# Side-chain replacements in a minibinder for a fungal RNA binding motif

The target was a double-stranded RNA binding motif from the Sordariomycetes, a class of fungi. Its binding site centered on a loop rich in aromatic residues, flanked by an arginine-bearing loop and the acidic face of a helix.

Target sequence: MSTTSSNASNNGQSWQDRLEELCQTTSIPSPSFQIVSDRRGGRTAWSSQVVVNGQSIAARFWYDGKNLNNAKEDAAEVALNYLLTTGLSYQAPLHAQKSW

Starting minibinder, 72 residues long: QPPSGSWAESARQMRAFLERVINGSPEEFERNLSQAKRPLENLADMEPDNEEDRRMNESILRRFAARLAARQ

Structure prediction before any mutation:
């Protein structure tokens, strides 16, 4: 219908976009990002968690506010790698071995 | 000590990660390079709490650049 091929600008697709695409192609709900902050001593550190298929996956690091999108990219990269390496993210309940 | 001001803890964690990447094998360096980009940007952007942290951040940025230039 409208534009599709030849837009050739998909190189360097963000981790957030890649994660969204994987969720769509595997028919699991779109990822849901939650921004978390920790403000102490007048400074604020930022991070993110992303919920994918019921699994809450945290970014690896905490970032300066100027790098808030990097917090989301961090979480998306962790989540995408988790999904790609397990290959079983939606099949079996993952919490079988531990509850709390 | 996660509750002690995530600002300082974040800087320490990023430095530790980047040190591991800088000192890793060539294969390990390449594998972690994409993940290192964001911590490097953050260390370059954040205001260090004191002169010691500033020196550590600058040292890591410099050494990472050198490691990057030395790639095959």

Every structure and binding outcome described here was computed rather than measured.

In the starting model, the binder's first helix lay against the target's Phe61, Trp62 and Tyr63, while its second helix reached from that loop to the target's Glu73, Asp74 and Glu77. Each mutant made one replacement in the binder and was compared with the reference, meaning the best design up to that point.

## Gly5Trp

With Gly5Trp, the binder was predicted to grip the target more loosely than the reference. Gly5, in the binder's opening loop, had only grazed the target's Arg40. The mutant had no reliable pose, so added bulk and lost flexibility remained only possible causes.

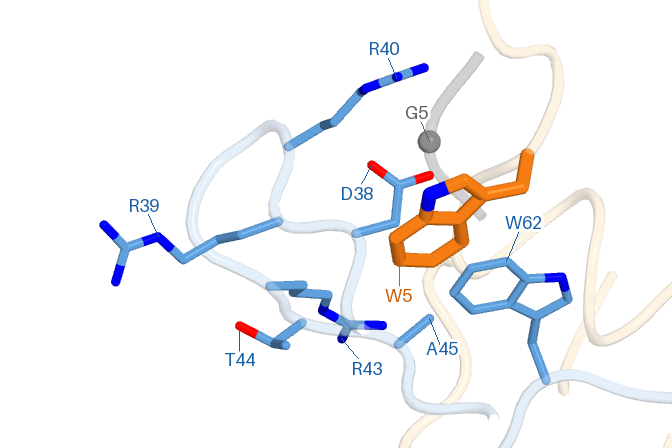
Gly5Trp laid onto the reference pose, with the old side chain gray, the new one orange, and target residues including Arg40, Arg43 and Trp62 blue. Here and below, any dashes link polar atoms that lie close in one sampled model; the text goes by what most predictions agree on, which may be fewer bonds.

## Met14Tyr

Modelled binding moved sharply downward after Met14Tyr. Met14, on the first helix, had rested against the target's Phe61 and Tyr63. A rigid ring may have fitted there less well than a pliable, nonpolar chain, although the mutant's placement was uncertain.

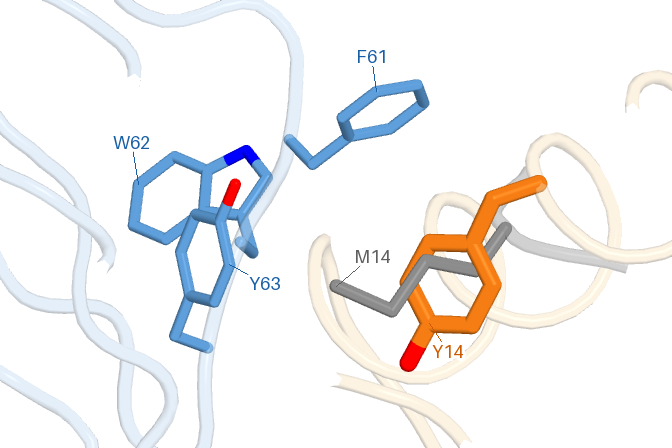
Met14Tyr beside target residues Phe61, Trp62 and Tyr63.

## Ser34Ala

In the prediction, Ser34Ala seemed to bind less strongly than the reference. Ser34, on the second helix, had no consistent target contact in the starting design, and the mutant's pose was unresolved. The contacts did not explain this loss.

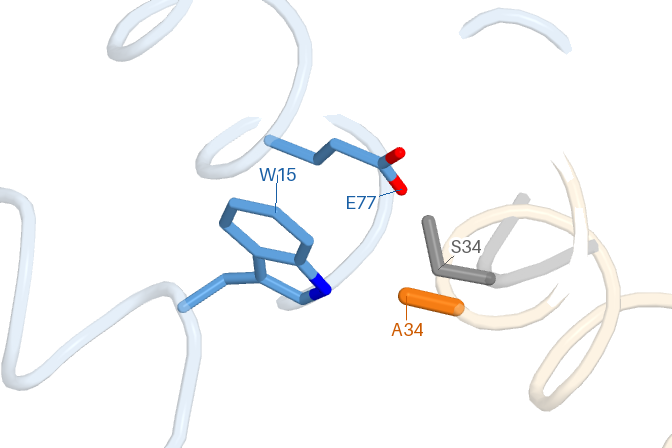
Ser34Ala with target residues Trp15 and Glu77.

## Gln35Lys

The computed outcome of Gln35Lys was a loss of binding. Gln35, on the second helix, had leaned on the target's Glu77. Lysine offered an opposite charge, but no dependable pose emerged to show whether the two paired.

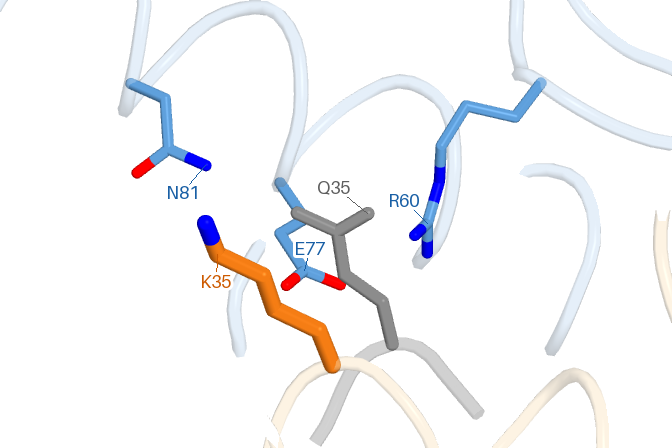
Gln35Lys with target residues Arg60, Glu77 and Asn81.

## Pro2Arg

With Pro2Arg in place, the binder was expected to bind worse. Pro2, near the start of the chain, had merely brushed the target's Arg40. Repulsion between the arginines was conceivable, but the mutant's position was too uncertain to tell.

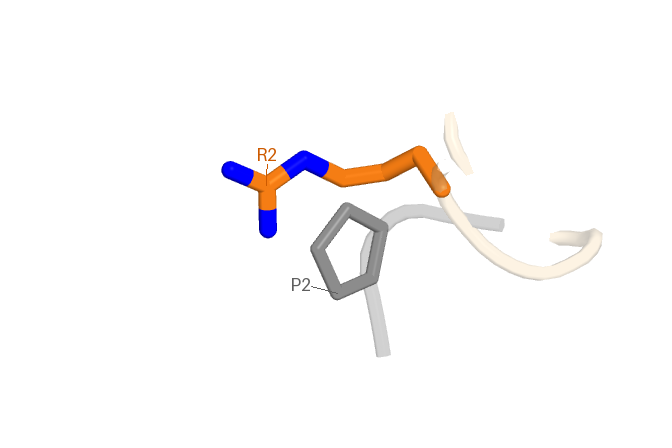
Pro2Arg, with no target residue close enough to be drawn.

## Asn42Arg

Asn42Arg greatly diminished predicted binding. From the second helix, Asn42 had touched the target's Tyr63 and hydrogen-bonded to its Asn67 and the backbone of its Asp64. The mutant could not be placed reliably, but arginine was probably too long to reproduce that compact arrangement.

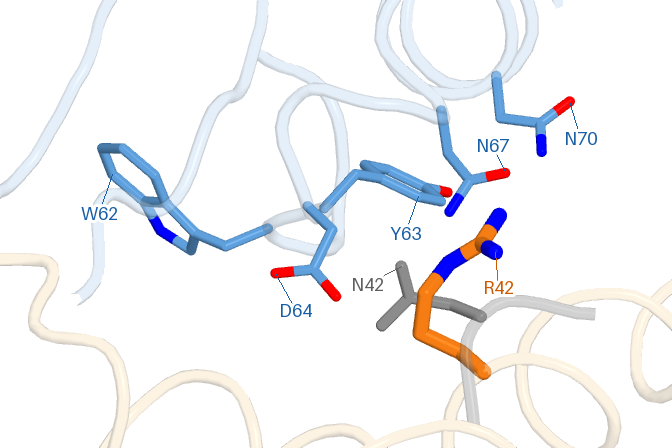
Asn42Arg among target residues including Tyr63, Asp64 and Asn67.

## Ser6Pro

Once Ser6Pro was made, the predicted grip loosened. Ser6, just before the first helix, had hydrogen-bonded to the target's Asp38 and touched its Trp62. Proline cannot donate a hydrogen bond and restricts the backbone. Either could have mattered, though the mutant's pose remained in doubt.

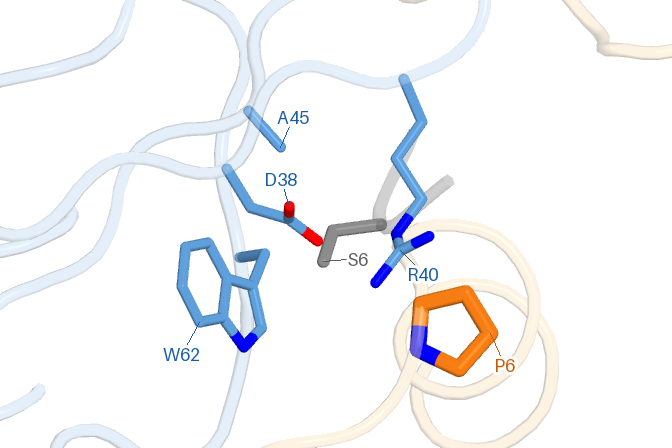
Ser6Pro with target residues Asp38, Arg40, Ala45 and Trp62.

## Arg38Tyr

According to the model, binding fell after Arg38Tyr. Arg38, on the second helix, had stretched along the target's Tyr63, Asn70, Glu73 and Asp74 and formed a salt bridge with its Glu77. No trustworthy pose emerged, but losing a positive charge beside this acidic patch was a likely cost.

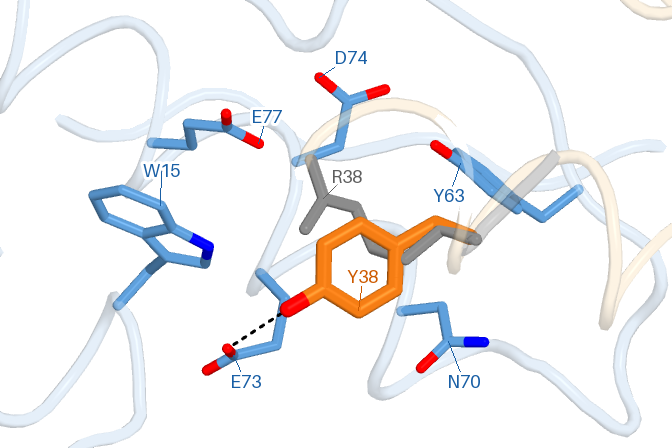
Arg38Tyr with target residues including Tyr63, Glu73, Asp74 and Glu77.

## Gln13Ile

Gln13Ile appeared in the prediction to bind more weakly than the reference. Gln13, on the first helix, had lain against the target's Phe61. Isoleucine often suits an aromatic neighbor, and without a settled pose the loss went unexplained.

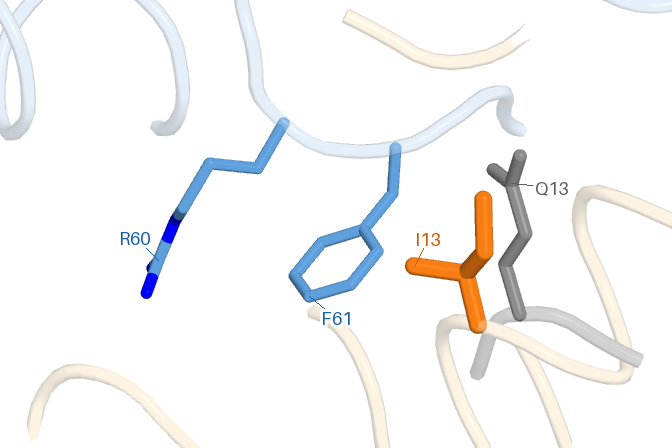
Gln13Ile beside target residues Arg60 and Phe61.

## Gln35Leu

The predicted result of Gln35Leu was a large loss of binding. Leucine's branched, nonpolar end may have sat poorly where glutamine had met the target's Glu77, although the mutant had no reliable placement. The starting design remained the reference.

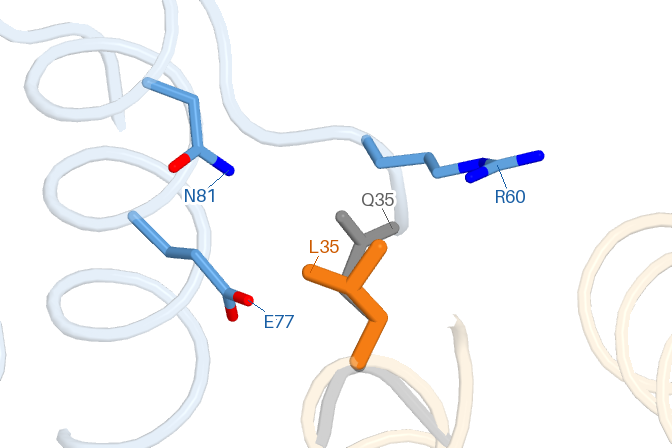
Gln35Leu laid onto the reference pose, with target residues Arg60, Glu77 and Asn81.

## Trp7Leu

With Trp7Leu in place, the binder was expected to bind far better, and this mutant became the reference. Trp7, at the start of the first helix, had contacted the target's Arg43, Thr44 and Asp64. Leucine kept Arg43 and Asp64 but traded Thr44 for Ala45, on a target strand.

The smaller side chain may have nestled more easily between the two target loops. The gain came even though the binder's Ser6 lost its contact with the target's Trp62.

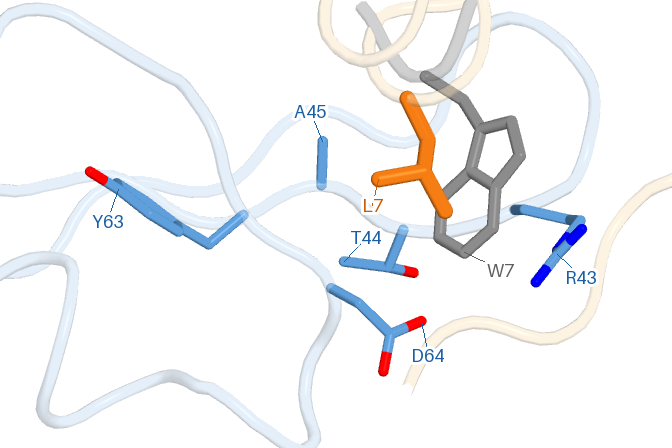
Trp7Leu with target residues including Arg43, Thr44, Ala45 and Asp64.

## Arg38Tyr revisited

Once Arg38Tyr was made in the Leu7 reference, the predicted grip became far looser. Tyrosine retained contact with the target's Tyr63, Asn70, Glu73 and Asp74, and it both touched and hydrogen-bonded to the target's Trp15. However, arginine's salt bridge to Glu77 was gone, suggesting that charge pairing was worth more here than an extra aromatic partner.

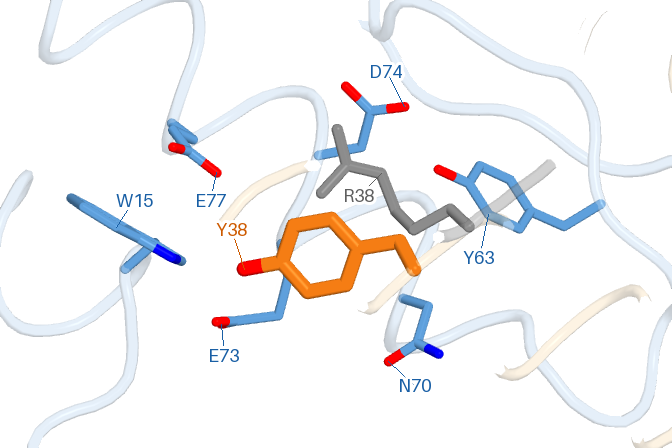
Arg38Tyr with target residues including Trp15, Tyr63 and Glu77.

## Asn42Arg revisited

Modelled binding dropped steeply after Asn42Arg in the Leu7 reference. Arginine stayed against the target's Tyr63 but exchanged asparagine's hydrogen bond to the Asp64 backbone for a salt bridge with that target residue.

Elsewhere, the binder's Ser6 and Ser10 gained contacts with the target's Trp62 and Phe61, respectively. However, binder Met14 left target Tyr63, binder Phe17 left target Phe61, and binder Ser34 lost a hydrogen bond it made to target Glu77 in this reference. Accommodating the long side chain apparently disturbed both helices.

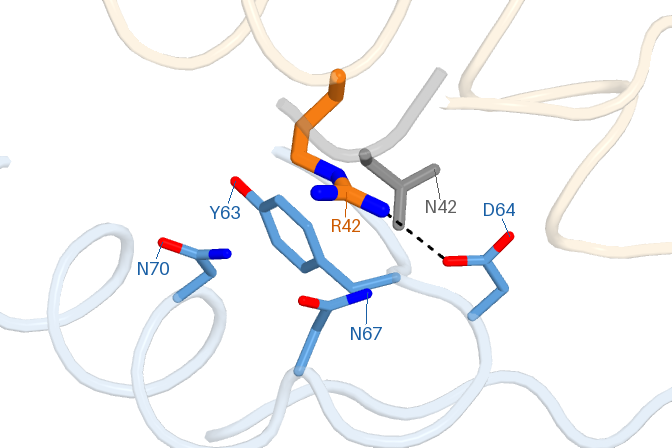
Asn42Arg with target residues Tyr63, Asp64, Asn67 and Asn70.

## Gln35Arg

In the prediction, Gln35Arg seemed to bind much less strongly than the reference. Here glutamine had hydrogen-bonded to the target's Arg60 and touched its Glu77. Arginine gave up that hydrogen bond and formed a salt bridge with Glu77.

Meanwhile, the binder's Arg38 switched its own salt bridge from target Glu77 to Glu73 and lost contact with Asp74, and the binder's Asp45 lost its hydrogen bond to target Asn67. The new arginine may have competed for a partner that was already well served.

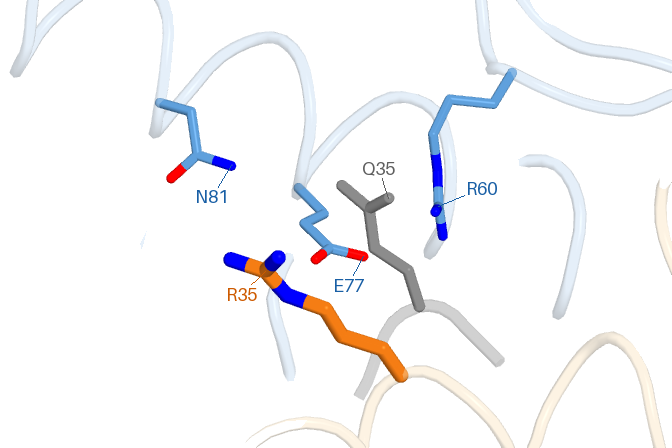
Gln35Arg with target residues Arg60, Glu77 and Asn81.

## Pro39Trp

The computed effect of Pro39Trp was a loss of binding. Pro39, on the second helix, had sat against the target's Phe61. Tryptophan kept that contact and added a hydrogen bond to the target's Tyr63, but the binder shifted.

Binder Pro3 now met target Ser47 and Trp62, binder Leu7 exchanged target Asp64 for Trp62, and binder Phe17 left target Arg60 and Phe61. The large ring probably needed more room than the original arrangement allowed.

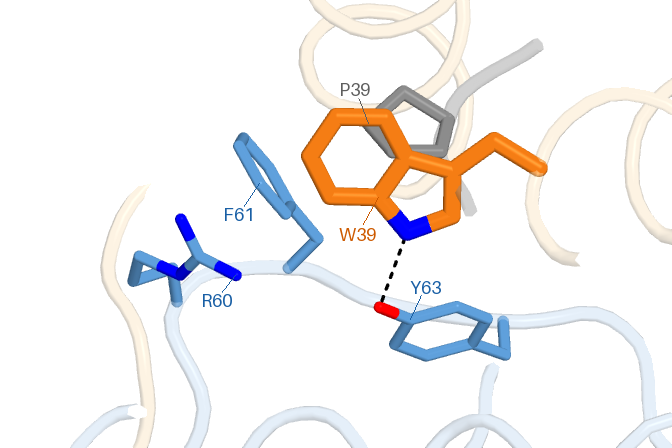
Pro39Trp beside target residues Arg60, Phe61 and Tyr63.

## Met14Gln

With Met14Gln in place, the binder was expected to bind worse. Glutamine kept methionine's contact with the target's Phe61 and added a hydrogen bond to the backbone of its Trp62, but lost Tyr63. Together with Met14Tyr, this suggested a preference for a flexible, nonpolar chain spanning Phe61 and Tyr63.

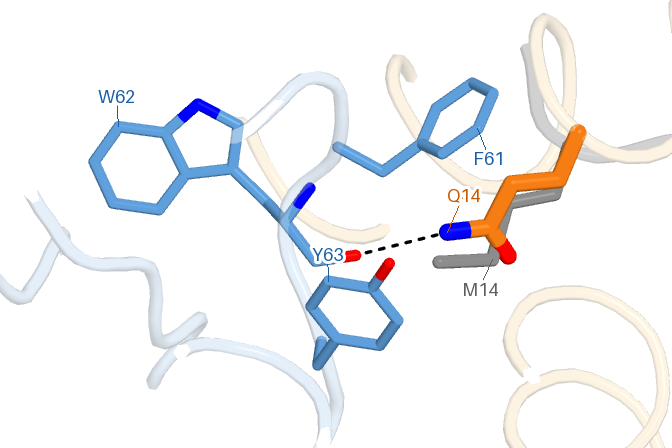
Met14Gln beside target residues Phe61, Trp62 and Tyr63.

## Gly5Glu

Gly5Glu greatly diminished predicted binding. Glycine had only skimmed the target's Arg40, and glutamate yielded no dependable pose despite its complementary charge. Since tryptophan also lost here, the binder's loop may have relied on glycine's small size or backbone freedom.

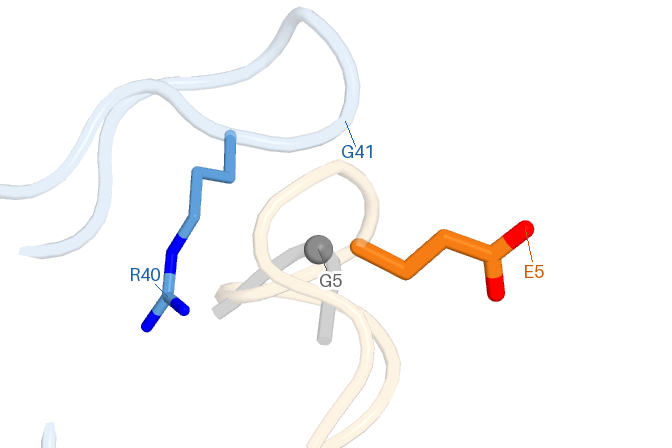
Gly5Glu laid onto the reference pose, with target residues Arg40 and Gly41.

## Asp45Thr

Once Asp45Thr was made, the binder was predicted to grip more tightly, and Thr45 joined Leu7 in the reference. At the end of the second helix, threonine preserved aspartate's hydrogen bond to the target's Asn67 and the bond from its own backbone to the target's Lys66.

The difference appeared a turn away, where the binder's Asn42 gained packing and a hydrogen bond with target Asn67. A neutral residue at position 45 may have let this polar cluster settle together.

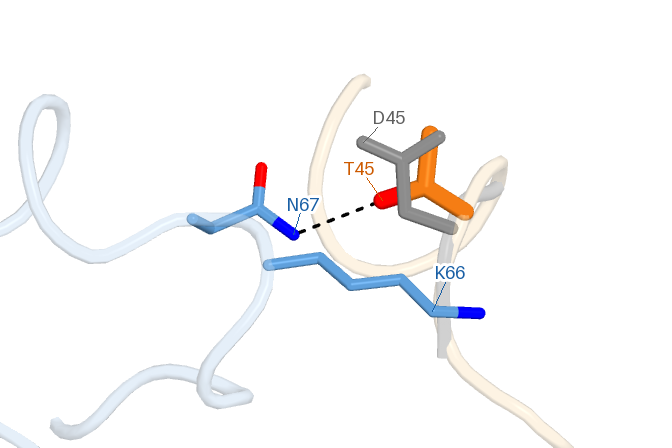
Asp45Thr beside target residues Lys66 and Asn67.

## Gln35Met

Modelled binding moved upward after Gln35Met, and the replacement was kept. Glutamine's hydrogen bond to the target's Arg60 gave way to packing against its Arg60, Phe61, Asp74 and Glu77.

Being unbranched and uncharged, methionine may have reached across this surface better than leucine while avoiding the extra charge of lysine or arginine. Those alternatives were tried in earlier references, so the comparison was indirect.

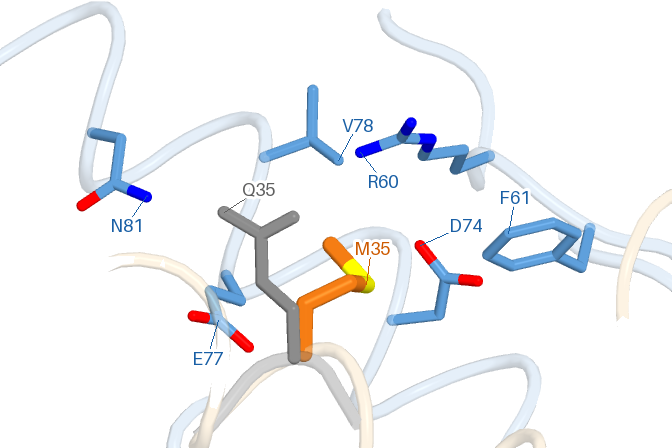
Gln35Met with target residues including Arg60, Phe61, Asp74 and Glu77.

## The final design

The best design combined Trp7Leu, Asp45Thr and Gln35Met. It was predicted to bind far better than the starting design, and its interface was modelled with confidence.

Final sequence: QPPSGSLAESARQMRAFLERVINGSPEEFERNLSMAKRPLENLATMEPDNEEDRRMNESILRRFAARLAARQ

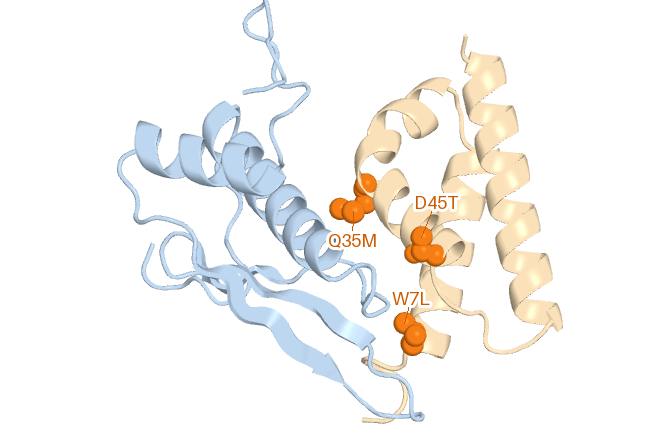
The whole final complex, with the target pale blue, the binder pale orange, and the side chains of binder Leu7, Met35 and Thr45 as orange spheres.

## What this target wants from a binder

The predictions favored nonpolar side chains of moderate size at several binder positions: leucine at 7 against the target's Arg43, Ala45 and Asp64, methionine at 14 across its Phe61 and Tyr63, and methionine at 35 between its aromatic loop and acidic helix. The binder's Phe17 and compact Pro39 completed the packing around target Phe61.

Among polar contacts, they favored arginine at binder position 38, paired with the target's Glu77. They also favored short, neutral hydrogen-bonding residues at 42 and 45, facing the target's Asp64 backbone, Lys66 and Asn67.

They disfavored large rings at binder positions 7, 14, 38 and 39, glutamine at 14, arginine at 42, and leucine or a positive charge at 35. Every replacement tried in the opening loop also lowered predicted binding, as did Gln13Ile and Ser34Ala, for less certain reasons. Across the series, a new hydrogen bond or salt bridge tended not to help when it came at the expense of established packing on the target's aromatic loop or the pairing of binder Arg38 with target Glu77.